# Pairing a minibinder with a lipoprotein's strand edge

The exposed edge of a β-sheet offers a row of backbone hydrogen bonds, but almost any extended chain carries the groups to match them. A binder must also suit the surrounding side chains. On this target, a lipoprotein, those formed a patchwork of charged and nonpolar groups spread over a long strand, a loop and the neighbouring helices.

Target sequence: MKKLVLAASIALLTACAAPQQQQINFMPQPVLSKSDIVKGSTFTFVSKDVRSAQYVALVDSGRNNIEPVHAKQNVRIALENALSEQFGSQGFRLTVNSENTLTLEVQEALVNVKHSVFENEMDAKVTLELTAETPKGKLVKSYNGSAKRTAPLSASDEDIEMVLNDVVNLVLKEIANDSELQTYMKDRFHD

Starting minibinder, 63 residues: MSSSSVVISITRESSSSERRLSENERESSSTTKETIIYIDENGALVTEELTLNVIDRFVDDDD

The two are predicted to dock like this:
Amino acid sequence: MKKLVLAASIALLTACAAPQQQQINFMPQPVLSKSDIVKGSTFTFVSKDVRSAQYVALVDSGRNNIEPVHAKQNVRIALENALSEQFGSQGFRLTVNSENTLTLEVQEALVNVKHSVFENEMDAKVTLELTAETPKGKLVKSYNGSAKRTAPLSASDEDIEMVLNDVVNLVLKEIANDSELQTYMKDRFHD
Amino acid sequence: MSSSSVVISITRESSSSERRLSENERESSSTTKETIIYIDENGALVTEELTLNVIDRFVDDDD
Repeated sequence: MKKLVLAASIALLTACAAPQQQQINFMPQPVLSKSDIVKGSTFTFVSKDVRSAQYVALVDSGRNNIEPVHAKQNVRIALENALSEQFGSQGFRLTVNSENTLTLEVQEALVNVKHSVFENEMDAKVTLELTAETPKGKLVKSYNGSAKRTAPLSASDEDIEMVLNDVVNLVLKEIANDSELQTYMKDRFHD
Repeated sequence: MSSSSVVISITRESSSSERRLSENERESSSTTKETIIYIDENGALVTEELTLNVIDRFVDDDD
């Protein structure tokens, strides 16, 4: 009796405070290898966020205003940590002083949301660039993930969060399974 | 049956290409696209299109 009434009251109050619901979780999930794919390959891992803005969604509600949605986490740091775990699980060794570098550049991480009378459209884009560089050459790989979702009625913050993280995790999975990247790093990162 | 989504269609397509830009530089591209149309647990028609494009460029020094 008492606990159910309290929960309902709290939910109604939070709905009335909608501006605080403009933050979502950014939760990249590293794909961890169970086997040591490489041995002794070392590199220095550096990341940059080159997005023009810090928000992760723009919601066009059709009321002549567009509202930004922010991530609760720092996007660059969350991605750097996830990829560090991912590469580490493959047997790479991350150091601070290698001549071999891997640079992550966060170029896009944005969901555009458009509401119409009867439906919503979400267009999510995540673009990550990895540059693997040695004194003798480099490999630049651009991973461009996107999702378009059309569904009835309006998109919730949870819908936006889900589609953004789904695209991010799609890109992380592609990086984890990128045999060309793995082979380049394995062959080049010990010279 | 508790809740279920009913898949109406799944379309997958992929392409790849490679070209040499110079003696020490080449570029390749791959694209994978998946479109899923389904009816969710509430009876709503949902269309999702997922695209993954990977572009790589190899550059070797002449030293």

All structures and binding outcomes here were predicted by computation, not measured. Each mutant was made from, and compared with, the best design so far, called the template.

## The paired strand and the loop beyond it

In the starting design, the binder's third strand ran antiparallel to the target's edge strand. The first mutant, I55Q, altered binder Ile55, whose backbone hydrogen-bonded to target Ser142. Relative to the template, it was predicted to bind about the same, and it was not kept. Gln55 made the same bond, which suggested that the main chain did the work here.

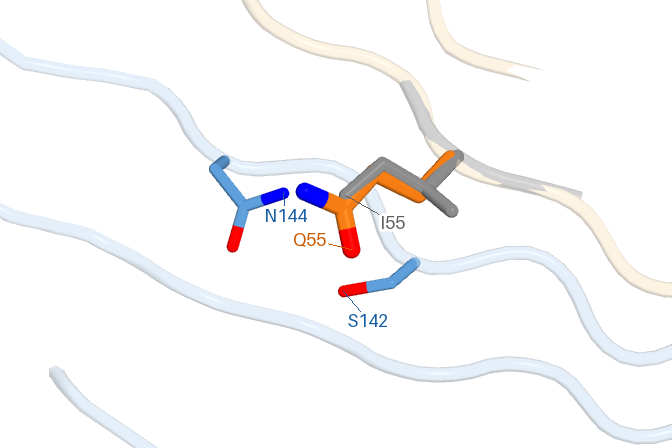
I55Q is shown with the old side chain in gray, the new one in orange, and target Ser142 and Asn144 in blue. These views use one predicted model apiece and draw its polar contacts as dashes; the text goes by what most predictions agree on, which may be fewer bonds.

D61Y replaced Asp61, a binder loop residue that rested against target Lys136 and shared a backbone hydrogen bond with it. Introducing D61Y was predicted to raise binding, and this mutant became the template. Tyr61 kept that bond, added one to target Glu133, and lay against Glu133, Pro135, Lys136, Gly137 and Lys138. The broad ring probably covered the target's turn better than a short carboxylate could. Elsewhere, the salt bridge from binder Glu48 to target Arg149 was lost.

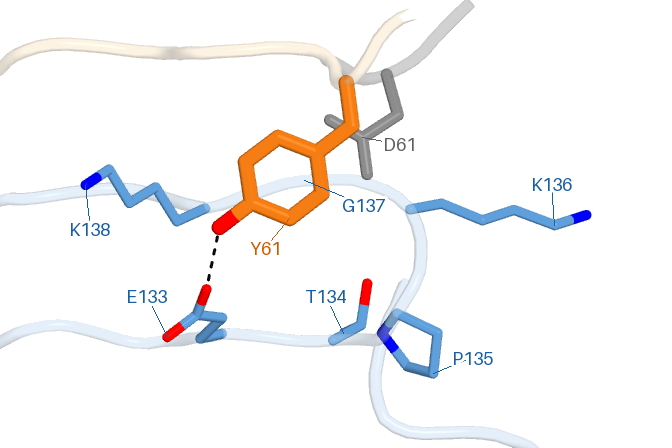
D61Y is shown beside the target segment from Glu133 to Lys138.

T51I changed binder Thr51, a backbone partner of target Ser146. Judged against the template, it conferred no clear change in predicted binding and was set aside. Ile51 preserved the pairing and found no further contact, so its extra hydrophobic surface apparently went unused. The Glu48 salt bridge reappeared.

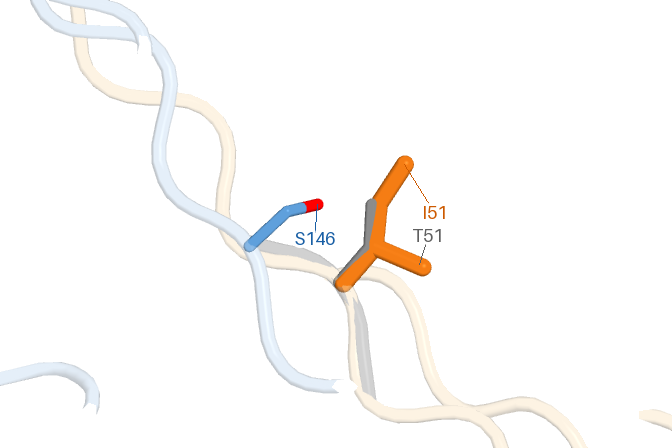
T51I is shown with target Ser146.

T47L replaced binder Thr47, which paired through its backbone with target Thr150. It rendered the binder neither more nor less potent in the prediction and was not kept. Leu47 made the same bond, and the Glu48 bridge again returned without benefit, suggesting that this bridge counted for little.

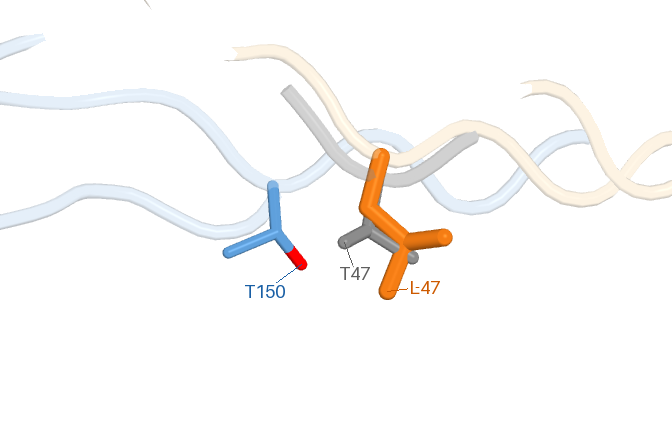
T47L is shown with target Thr150.

## Charged and polar groups along the strand

D56K reversed the charge of binder Asp56, which formed a salt bridge with target Lys141 while lying near the like-charged Glu180. Relative to the template, the mutant was predicted to bind worse, and it was dropped. Lys56 bridged to Glu180 instead but still lay against Lys141, so the adjacent positive charges may have cost more than the new pair supplied. Binder Tyr61 also lost its contact with target Lys138, while the Glu48 bridge returned.

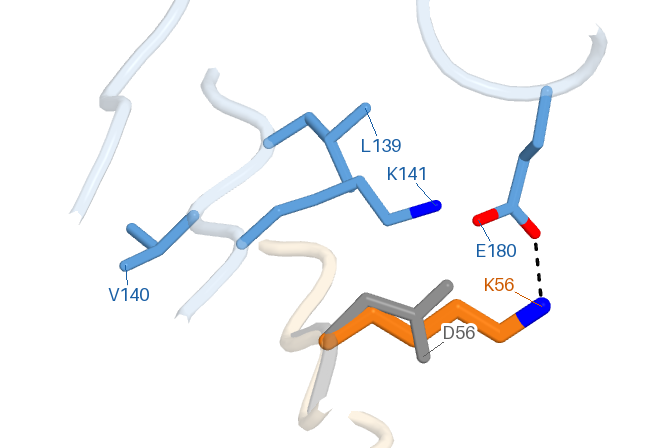
D56K is shown with target Leu139, Val140, Lys141 and Glu180.

The next mutant combined N53S and D60N. Binder Asn53 had several hydrogen bonds to target Asn144, whereas binder Asp60 only grazed target Lys136, Gly137 and Arg188 in this template. Introducing the pair was expected to leave binding intact, and neither was carried forward. Ser53 lost one hydrogen bond but kept those involving the backbone, and Asn60 remained peripheral. Neither original side chain seemed essential.

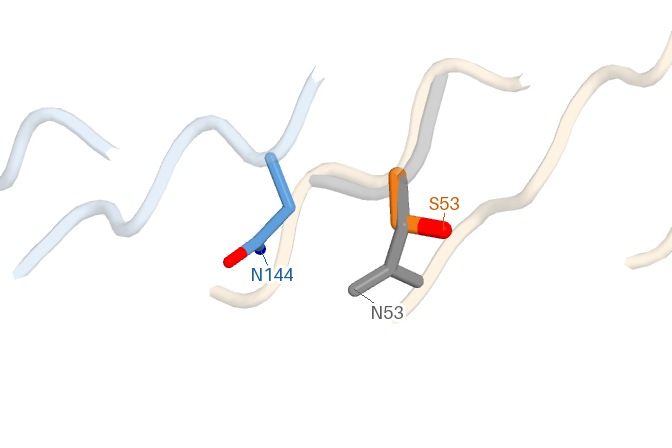
N53S is shown with target Asn144.

E49F and L52D also came together. Binder Glu49 paired with the backbone of target Lys148, and binder Leu52 leaned on Glu174 in a target helix. Judged against the template, the pair conferred greatly diminished predicted binding and was discarded. Phe49 kept the pairing and added contact with Lys148, while Asp52 put a negative charge against Glu174. Repulsion and the loss of leucine's nonpolar bulk were the likelier causes, although neither replacement was tested alone.

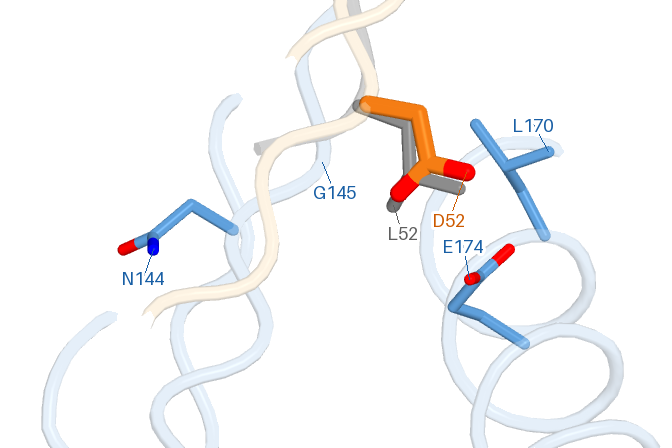
L52D is shown with target Asn144, Gly145, Leu170 and Glu174.

## The Ser142 pairing and the target's turn

I55V shortened binder Ile55, the backbone partner of target Ser142. The modelled binder was neither more nor less potent, and the template stood. Val55 held the same bond, as glutamine had, consistent with a position that asked little of its side chain.

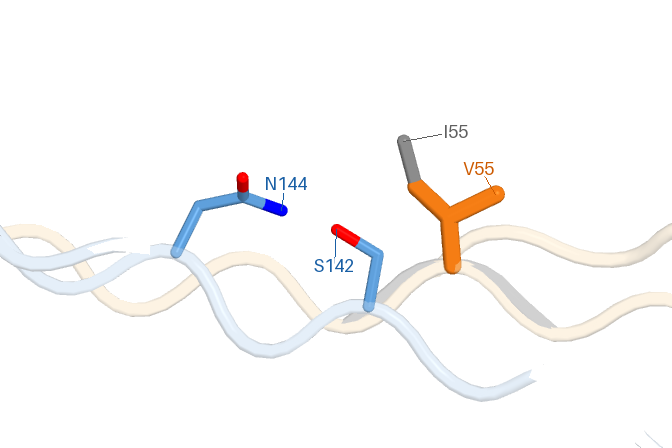
I55V is shown with target Ser142 and Asn144.

Y61P replaced binder Tyr61, which spread across the target's turn and hydrogen-bonded to Glu133 and Lys136. Relative to the template, its computed binding was weaker, so tyrosine stayed. Pro61 touched only Lys136, and both hydrogen bonds disappeared. Proline lacks an aromatic ring, a hydroxyl and a backbone NH, which plausibly explained the loss.

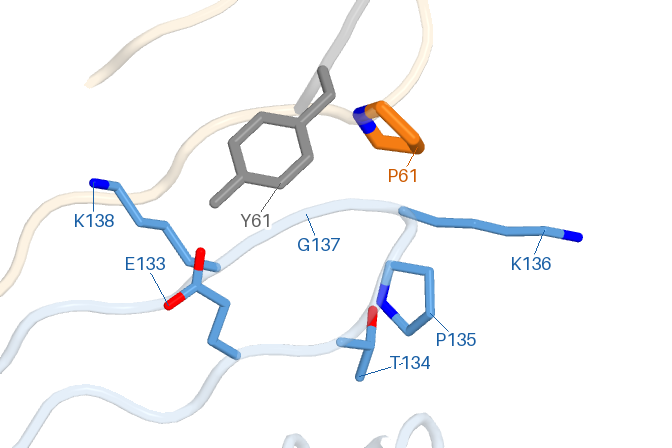
Y61P is shown beside the target segment from Glu133 to Lys138.

## The surface around Ala147 and Arg149

L50Y put an aromatic ring in place of binder Leu50, which sat against target Ala147. Introducing it was predicted to leave binding about where it was, and it was not kept. The Glu48 bridge returned, but Tyr50 still contacted only Ala147, so the added bulk apparently found no new partner.

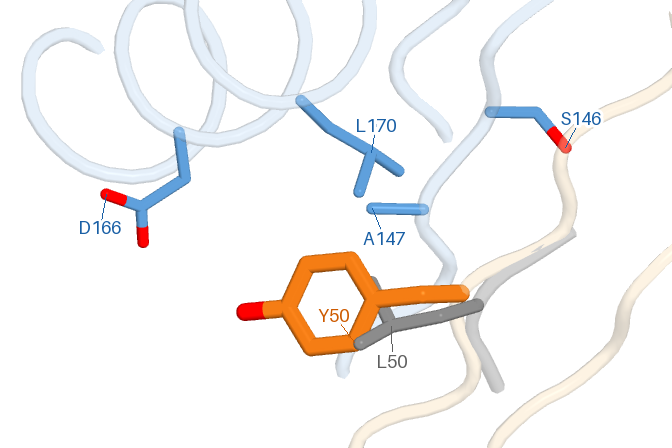
L50Y is shown with target Ser146, Ala147, Asp166 and Leu170.

S28G and V46I were made together. Ser28, in the binder's second strand, had no lasting contact with the target, while binder Val46 touched target Arg149. Judged against the template, the pair conferred improved predicted binding, and both joined Tyr61 in the new template. Gly28 likewise made no lasting contact, but Ile46 reached target Ala151 as well as Arg149, restoring a contact that valine had made in the starting design. Fuller packing was a plausible cause, though an effect of glycine on the binder's fold could not be excluded.

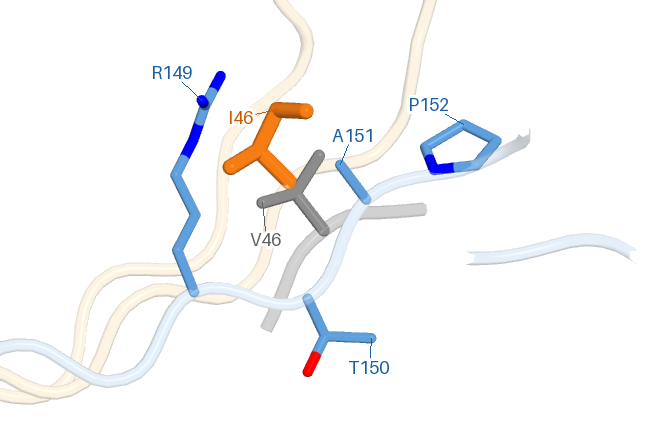
V46I is shown with target Arg149, Thr150, Ala151 and Pro152.

Y38R changed Tyr38, another second-strand binder residue without a consistent target contact. It rendered the binder no more or less potent in the prediction and was left behind. Arg38 came near target Arg149, but the like charges carried no evident penalty, perhaps because both long side chains could move.

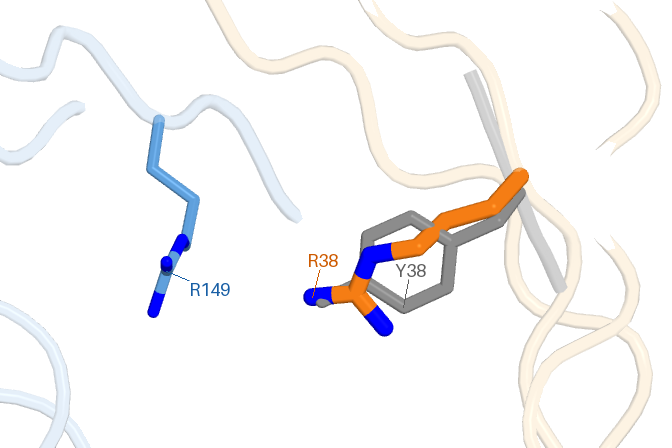
Y38R is shown with target Arg149.

## The central strand and the flanking helices

N53R was combined with F58V. Binder Asn53 hydrogen-bonded to target Asn144, and binder Phe58 nestled against target Leu139, Glu180 and Tyr184. Relative to the template, this mutant was expected to bind about the same, and it was not adopted. Arg53 kept only the bonds involving the backbone, and Val58 merely brushed target Lys138, Leu139 and Glu180. A new salt bridge from binder Arg26 to Glu180 may have offset the lost packing, but the contacts did not settle this.

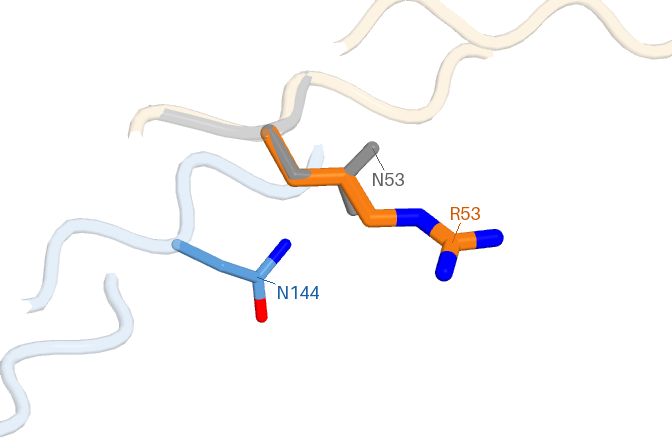
N53R is shown with target Asn144.

L50W replaced binder Leu50, whose only partner was still target Ala147. Introducing L50W was predicted to raise binding, and the mutant became the template. Trp50 retained Ala147 and extended to Asp166 and Val167 on a target helix. Its fused rings probably spanned a gap between strand and helix that neither leucine nor tyrosine had covered.

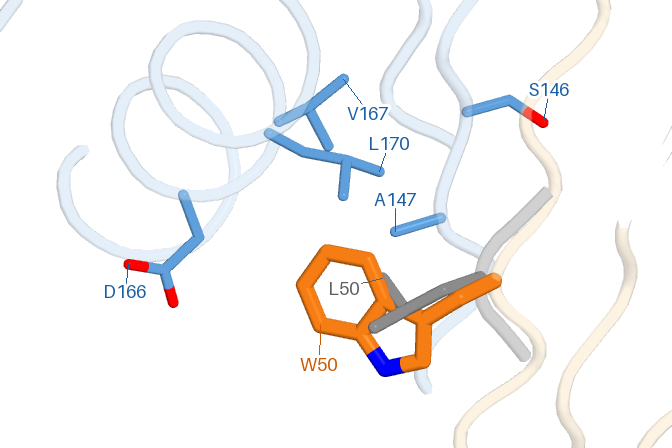
L50W is shown with target Ser146, Ala147, Asp166, Val167 and Leu170.

I55T placed a small polar residue at binder Ile55, which paired with target Ser142. Judged against the template, it conferred no appreciable change in computed binding and was not kept. Thr55 maintained the backbone bond, like glutamine and valine, again pointing to a main-chain role.

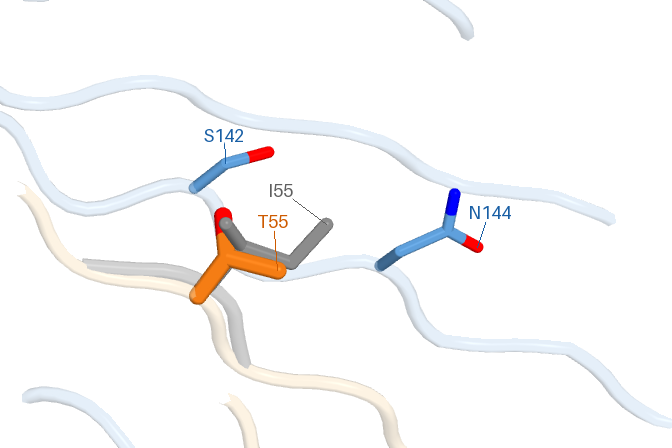
I55T is shown with target Ser142 and Asn144.

N53R, made alone, replaced binder Asn53 with its several hydrogen bonds to target Asn144. It left the binder's predicted potency about the same, and the template was retained. Arg53 gave up one bond and kept those involving the backbone, as serine had, so the side-chain bond appeared dispensable.

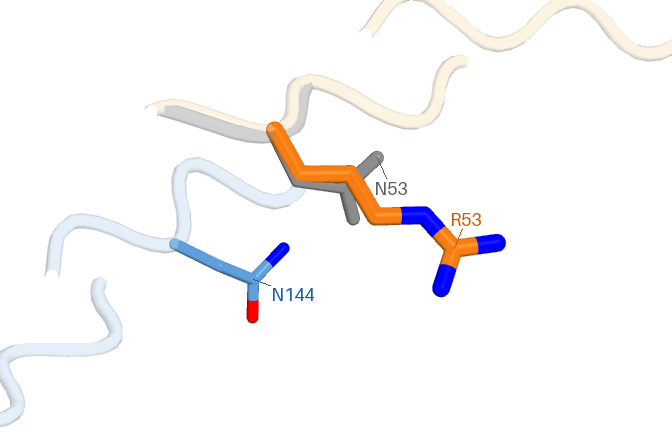
N53R is shown beside target Asn144.

## The interface as a whole

The best design carried S28G, V46I, L50W and D61Y. It was predicted to bind far better than the starting design, and its interface was modelled with confidence.

Final sequence: MSSSSVVISITRESSSSERRLSENEREGSSTTKETIIYIDENGALITEEWTLNVIDRFVDYDD

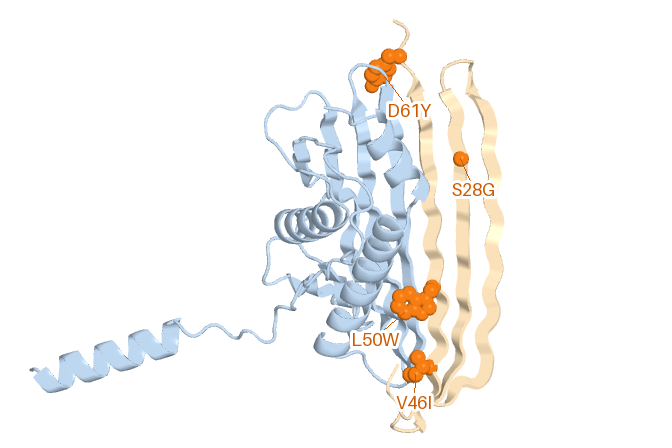
The whole final complex is shown with the target in pale blue, the binder in pale orange, and the side chains that differ from the start as orange spheres.

The predictions favored a long binder strand paired to the target through the backbones of positions 47, 49, 51, 53, 55, 57 and 59. Among these, positions 47, 51, 53 and 55 tolerated every replacement tried without gaining from any. Gains came with side chains that reached more of the target: tyrosine at 61 across the turn from Glu133 to Lys138, and tryptophan at 50 between Ala147 and the helix, where tyrosine did not suffice. Isoleucine at 46, against target Arg149 and Ala151, was also favored, though tested only alongside Gly28.

The predictions further favored aspartate over lysine at 56 beside target Lys141, even though that salt bridge was absent from the final model. They argued against proline at 61 and, less certainly because two replacements were involved, against trading the nonpolar Leu52 for an acid next to target Glu174.